Student: The target is an ArsR/SmtB family transcription factor from Lactobacillaceae, possibly just one domain of it. The binder is a nanobody, and residue numbers simply count along each chain as shown.
Target: MKKQTQATEASINVFKALADPIRLAIIRYLRQHDQALSCGEIGQAMQISKTSGSYHFKILQEAGLITVRKVGREKFVKLDRVTFDHYLIHFWQNL
Starting nanobody: QVQLQESGGGLVQAGGSLRLSCTVSGRTFNDGITGWFRQAAGKGREFVAAMDLRDDTTYHTDSVKGRFTISKDSAKNTMYLQMNSLKPEDTAVYYCAHQPESDGDFDLESLKNWGQGTQVTVSS
Everything we discuss is computed, not measured: a structure prediction model's score for the interface, not a laboratory assay, settles whether a change counts as better or worse. The first candidate is D107T, in CDR3, the nanobody's third binding loop. So if I introduce D107T, does predicted binding go down?

Tutor: No, it goes up in the prediction, so D107T joins the working design. Before the change, D107 forms a salt bridge with the target's K70. T107 has no charge to offer and simply rests against K70. Elsewhere, the binder's D52 loses its salt bridge with the target's K78. On paper that is two attractions gone, so the contacts don't explain the gain. What the result does show is that the charge at 107 is dispensable here.

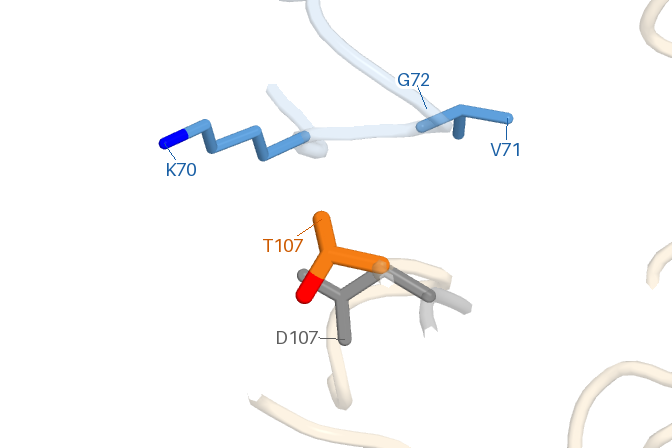
D107T in close-up, with the old side chain in gray, the new one in orange and the target's K70, V71 and G72 in blue. Each close-up shows one of several predicted models, with close polar atoms joined by dashes; the text goes by what most predictions agree on, which may be fewer bonds.

Student: Next door in the same loop is F106. With respect to the target, would you kindly let me know whether the F106Q variant is predicted to be an improvement on the working design?

Tutor: No, it's a predicted step backward, and F106 stays. In the working design, F106 lies against the target's V71, while its backbone hydrogen-bonds with the backbones of K70 and G72. Q106 keeps no lasting contact with the target. The binder's S102 and G104 also lose their backbone hydrogen bonds to the target's R69. Some contacts appear in exchange: F47 reaches F76, T58 pairs with A36 through their backbones, and H60 hydrogen-bonds to Q35. They don't make up the difference. A likely reason is that glutamine is too polar to replace an aromatic ring beside a greasy valine.

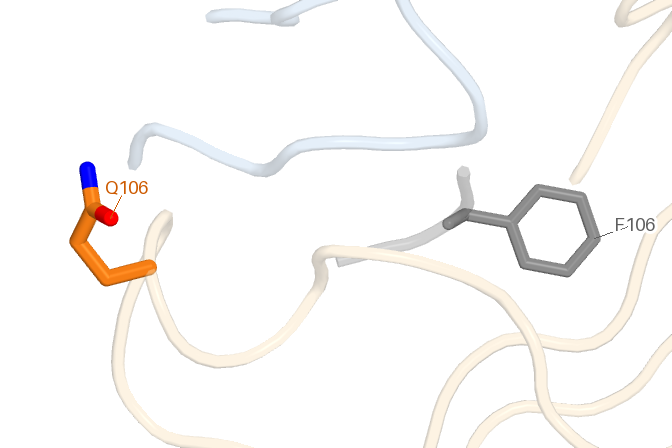
Close-up of F106Q, with the old binder laid onto the new pose and no target residue near enough to be drawn.

Student: Now Y59, at the end of CDR2, the second binding loop. Tighter or looser predicted binding after Y59N?

Tutor: Looser, according to the model, so the mutation is dropped. Y59 touches three target residues, A36, V71 and F76, and hydrogen-bonds to a fourth, R69. N59 still meets V71 and F76 but loses both A36 and the bond to R69. The effects spread, too: the binder's T57 lets go of K78, and its K65 gives up a salt bridge with the target's E41. Asparagine is smaller and has no ring, which probably leaves this mostly nonpolar patch less well covered.

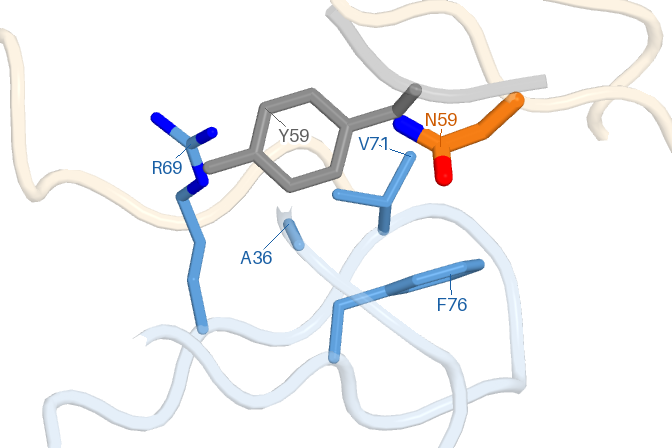
Close-up of Y59N beside the target's A36, R69, V71 and F76.

Student: Back to CDR3, where G104 sits. For the G104A variant, indicate the direction of any change in predicted binding to the target.

Tutor: No directional change is predicted, and the working design keeps its glycine. At this position the contact comes from the backbone: G104 hydrogen-bonds to the target's R69 that way, and A104 does the same. Alanine adds only a methyl group, so it presumably disturbs little. When a residue works through its backbone, a small change of side chain can pass almost unnoticed.

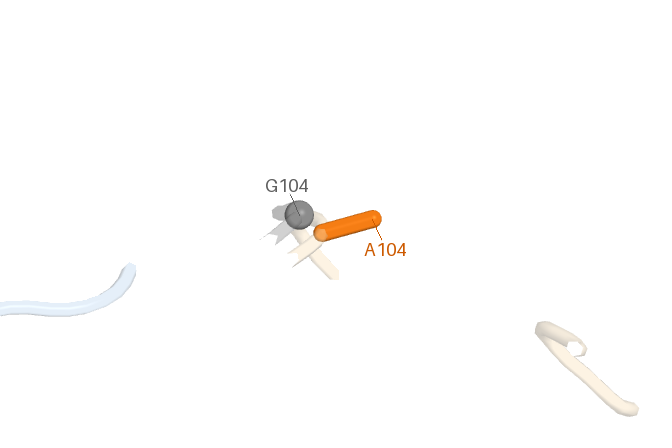
Close-up of G104A, with no target residue near enough to be drawn.

Student: I'm deciding whether to order the F106Y variant of this binder. Is it predicted to bind the target better or worse than the working design?

Tutor: Better: predicted binding improves, and F106Y is carried forward. Y106 repeats what F106 does, lying against the target's V71 and keeping the backbone hydrogen bonds with K70 and G72. The one listed gain is elsewhere, where the binder's T58 now pairs with the target's A36, backbone to backbone. Tyrosine is phenylalanine plus a hydroxyl, so the aromatic ring is retained. No new contact is seen for that hydroxyl, so its part in the improvement remains open.

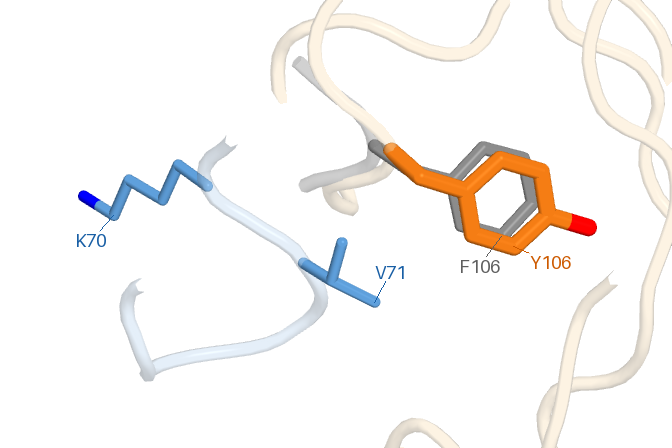
Close-up of F106Y beside the target's K70 and V71.

Student: Then D103, a little earlier in the same loop. How does D103P alter the way the binder is predicted to recognise the target?

Tutor: Predicted recognition worsens, and D103 stays. The residue itself has little to lose, since both D103 and P103 only graze the target's R69. The visible losses are at other positions: S102, right beside it, no longer makes its backbone hydrogen bond to R69, and T58 loses its backbone pairing with A36. Proline makes a backbone more rigid, which may be what upsets the neighbouring S102. A position with almost no contact of its own can still matter for the shape of the loop.

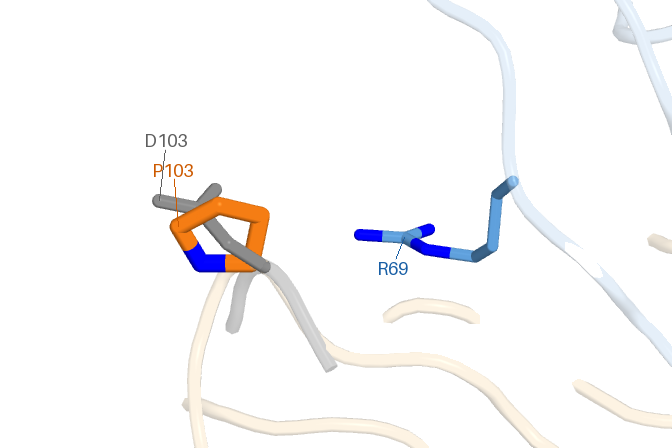
Close-up of D103P beside the target's R69.

Student: What about I33, in CDR1, the first binding loop? So if I introduce I33N, does predicted binding go down?

Tutor: Yes, it drops in the prediction, and the isoleucine is kept. I33 rests against the target's R69, whereas N33 hydrogen-bonds to it. That sounds like an upgrade, and D52 even regains its salt bridge with the target's K78. Against that, G104 loses its backbone hydrogen bond to R69. One reading is that I33 is worth more as a nonpolar surface against the long arginine side chain than as another polar partner for it.

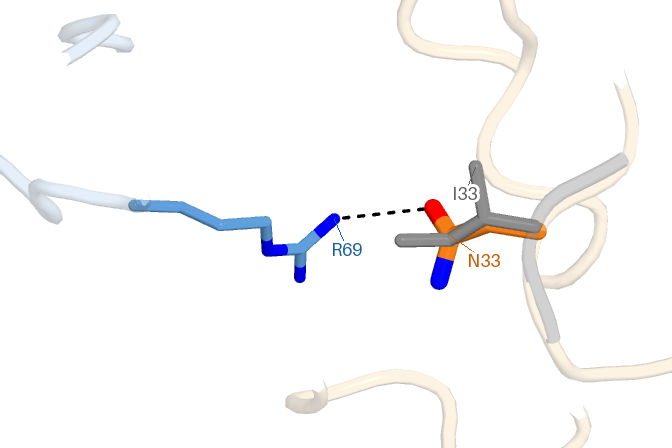
Close-up of I33N beside the target's R69.

Student: Now a change that keeps the charge, D55E in CDR2. Would you kindly let me know whether this variant is predicted to be an improvement on the working design?

Tutor: No, it's a step backward in the model, so D55 remains. E55 still forms the salt bridge with the target's K78 that D55 makes. The losses are close by: T57 no longer hydrogen-bonds to K78, and T58 gives up its backbone pairing with A36. Glutamate is one carbon longer than aspartate, and that extra length may be enough to disturb the neighbours. Keeping the charge doesn't guarantee keeping the fit.

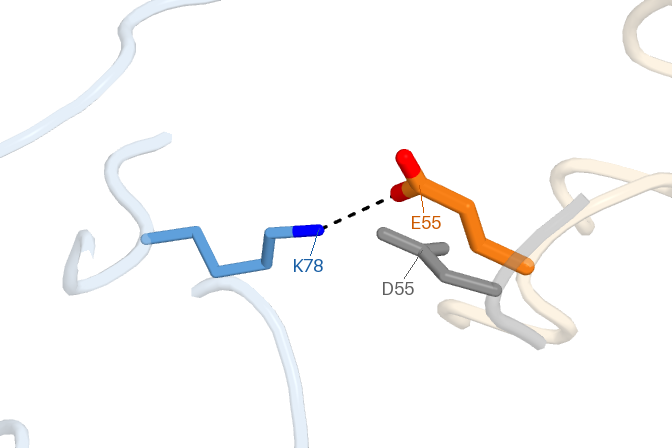
Close-up of D55E beside the target's K78.

Student: Two residues along is T57. Tighter or looser predicted binding after T57E?

Tutor: Looser, by the prediction, and the mutation is set aside. This one is instructive, because the new residue makes more contacts than the old. T57 touches K78 and hydrogen-bonds to it. E57 forms a salt bridge with K78, hydrogen-bonds to the backbone of A36, and also rests against Q35 and A36. The listed loss is T58's backbone pairing with A36. Since D55 already pairs with K78, a second acid may add little. Even so, the contacts alone don't account for the drop.

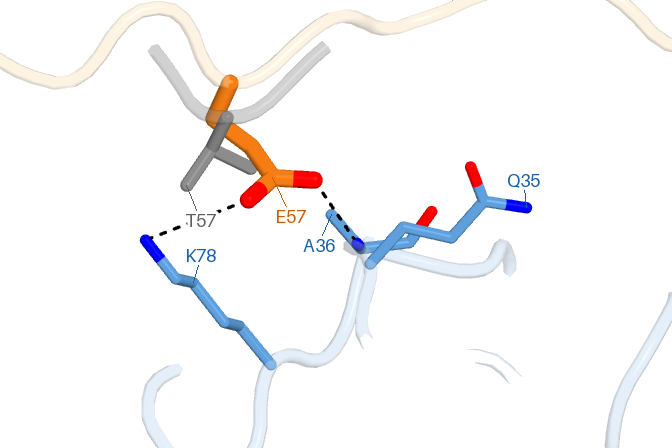
Close-up of T57E beside the target's Q35, A36 and K78.

Student: And T58 itself? For the T58D variant, indicate the direction of any change in predicted binding to the target.

Tutor: Downward: predicted binding deteriorates, and T58 stays. T58 pairs with the target's A36, backbone to backbone. D58 loses that pairing and merely brushes A36. One apparent relief comes with it, as the binder's D62 no longer sits close to the target's E41, a residue of like charge, but this doesn't rescue the variant. The lost backbone pairing is the likeliest reason for the decline.

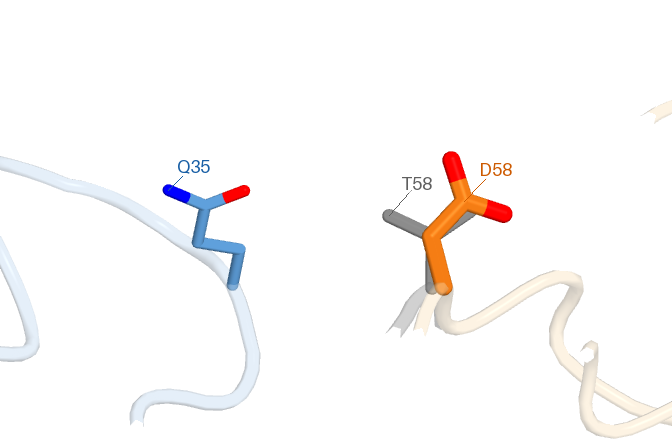
Close-up of T58D beside the target's Q35.

Student: Returning to 59, I'm deciding whether to order the Y59T variant. Is it predicted to bind the target better or worse than the working design?

Tutor: Worse, and by a wide margin: predicted binding drops sharply, so Y59 is retained. T59 still touches V71 and F76, but the contact with A36 and the hydrogen bond to R69 are gone. T57 loses its hydrogen bond to K78, T58 loses its pairing with A36, and the whole binder settles differently on the target. As with Y59N, a small side chain replaces a large aromatic one, and the loss of that broad surface is the probable cause.

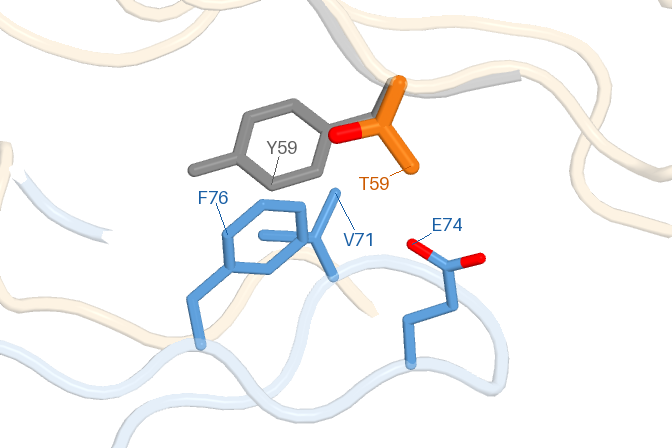
Close-up of Y59T, with the old binder laid onto the new pose, beside the target's V71, E74 and F76.

Student: Position 57 again, this time with T57V. How does it alter the way the binder is predicted to recognise the target?

Tutor: Predicted recognition improves, and T57V enters the working design. The hydrogen bond from T57 to K78 disappears, yet V57 rests against Q35 and A36 as well as K78. D52 also recovers its salt bridge with K78. E57 reached the same three target residues and did worse, so touching them isn't enough. An uncharged, nonpolar side chain seems to suit this spot, with the acids beside it left to deal with the lysine.

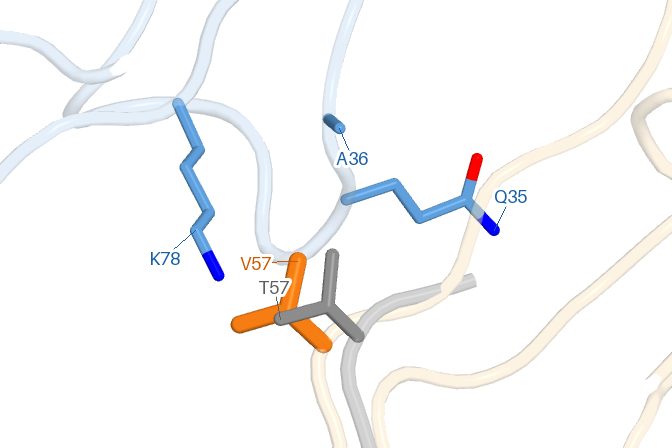
Close-up of T57V beside the target's Q35, A36 and K78.

Student: Then another substitution at 58. So if I introduce T58H, does predicted binding go down?

Tutor: Yes, the model has it dropping, and T58 stays. Here the backbone pairing with the target's A36 survives, so its loss can't be the reason, as it might be for T58D. No other contact is listed as changing either, which leaves the result unexplained. Histidine is considerably bulkier than threonine, and perhaps the space is tight, but that is only a guess.

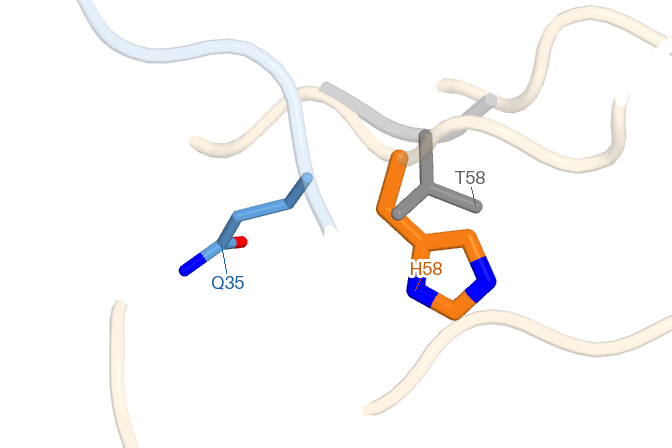
Close-up of T58H beside the target's Q35.

Student: Position 107 now carries a threonine. Would you kindly let me know whether the T107W variant is predicted to be an improvement on the working design?

Tutor: No, it's a large predicted step backward, so T107 stays. W107 still lies against the target's K70, just as T107 does, and F47 gains a contact with F76. The one listed loss is Y59's contact with R69. That is a modest change for so large a fall, so the contacts explain it only in part. Tryptophan's size is the obvious suspect: a big ring may not fit where a small side chain does.

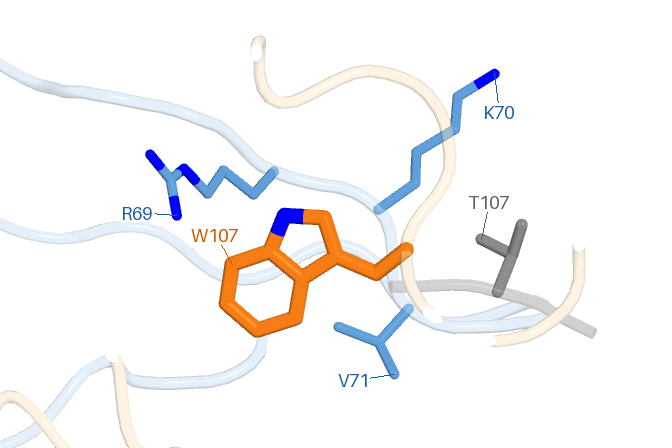
Close-up of T107W, with the old binder laid onto the new pose, beside the target's R69, K70 and V71.

Student: D55 once more, now with the charge removed. Tighter or looser predicted binding after D55N?

Tutor: Much looser, in the model's estimate, and D55 is kept. Asparagine is nearly the same size as aspartate but neutral, so this is close to a clean test of charge. N55 has no lasting contact with the target, and the salt bridge with K78 is gone. D52 loses its own salt bridge with K78 as well, and V57 comes away from A36. The negative charge at 55 appears to matter a great deal beside that lysine.

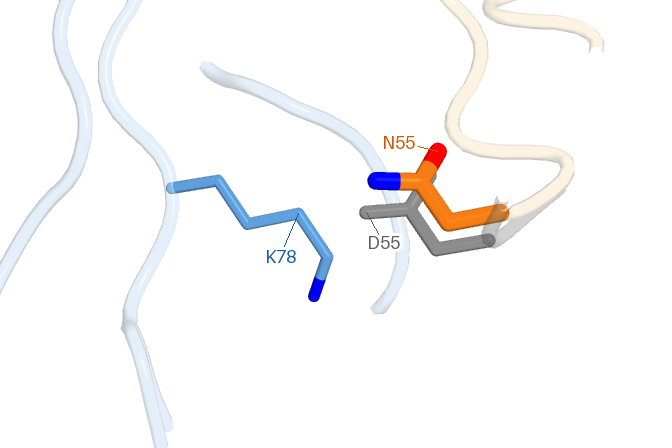
Close-up of D55N beside the target's K78.

Student: In CDR3 there is also D105. For the D105P variant, indicate the direction of any change in predicted binding to the target.

Tutor: Downward, and steeply: predicted binding deteriorates, so D105 remains. The side chain of D105 hydrogen-bonds to the backbone of the target's K70 and rests against that residue. P105 does neither, and the binder shifts on the target. L108 and E109 pick up contacts with V71, and E109 also bonds to the backbone of G72. Meanwhile F47 loses G72, D52 loses its salt bridge with R69, and Y59 loses V71. Proline removes the acid and stiffens the loop at once, so this variant can't say which matters more.

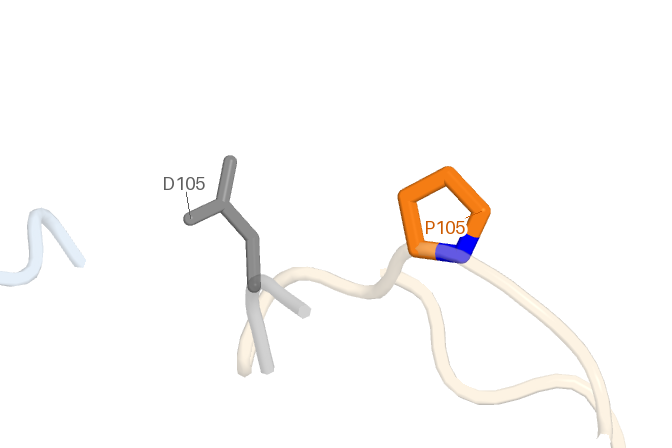
Close-up of D105P, with the old binder laid onto the new pose and no target residue near enough to be drawn.

Student: A gentler change there is D105E. I'm deciding whether to order it. Is it predicted to bind the target better or worse than the working design?

Tutor: Neither, it's predicted to be about the same, and the working design keeps D105. E105 still rests against K70, though the hydrogen bond to K70's backbone is lost. Glutamate retains the negative charge next to a lysine, which may be why little changes. It also suggests that this hydrogen bond isn't decisive by itself.

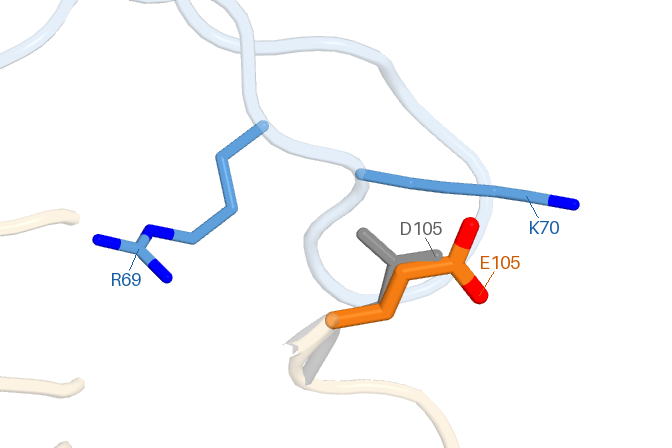
Close-up of D105E beside the target's R69 and K70.

Student: So which design comes out on top overall, and what does this target want from a binder?

Tutor: The best is the working design as it now stands, the starting nanobody with D107T, F106Y and T57V. It is predicted to be far better than the start, though the model is only moderately confident in the interface.
Final design: QVQLQESGGGLVQAGGSLRLSCTVSGRTFNDGITGWFRQAAGKGREFVAAMDLRDDVTYHTDSVKGRFTISKDSAKNTMYLQMNSLKPEDTAVYYCAHQPESDGDYTLESLKNWGQGTQVTVSS

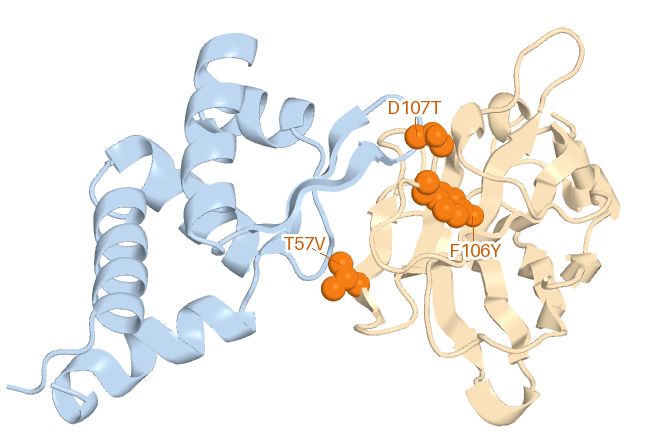
The whole final complex, with the target in pale blue, the binder in pale orange and the side chains that differ from the start as orange spheres.

Student: And the general lessons?

Tutor: The predictions favor a binder that covers the target's strand residues R69 to F76 with aromatic and nonpolar side chains, and meets its lysines with a few well-placed acids.

Position 59 wants its tyrosine, since both smaller replacements lose ground. Position 106 wants an aromatic ring against V71, with tyrosine preferred to phenylalanine and glutamine a poor substitute. Position 33 favors nonpolar isoleucine over asparagine against R69.

For K78, position 55 wants aspartate specifically: glutamate is worse, and neutral asparagine far worse. Position 57, beside it, does best with valine, then threonine, then glutamate, so more acid isn't automatically better. Position 105 accepts aspartate or glutamate near K70.

Some positions call for restraint. At 107 a small threonine beats both aspartate and the bulky tryptophan. At 58, threonine beats aspartate and histidine, and its backbone pairing with A36 looks useful but not sufficient. Position 104 tolerates glycine or alanine. Proline is best avoided at 103 and 105.

D52, F47, K65 and S102 also touch the target in the final model, but none was varied, so their importance is untested. And keep in mind how often the contact list fell short: a new salt bridge or hydrogen bond didn't reliably bring a better prediction. Whether any of these designs really binds is still unknown.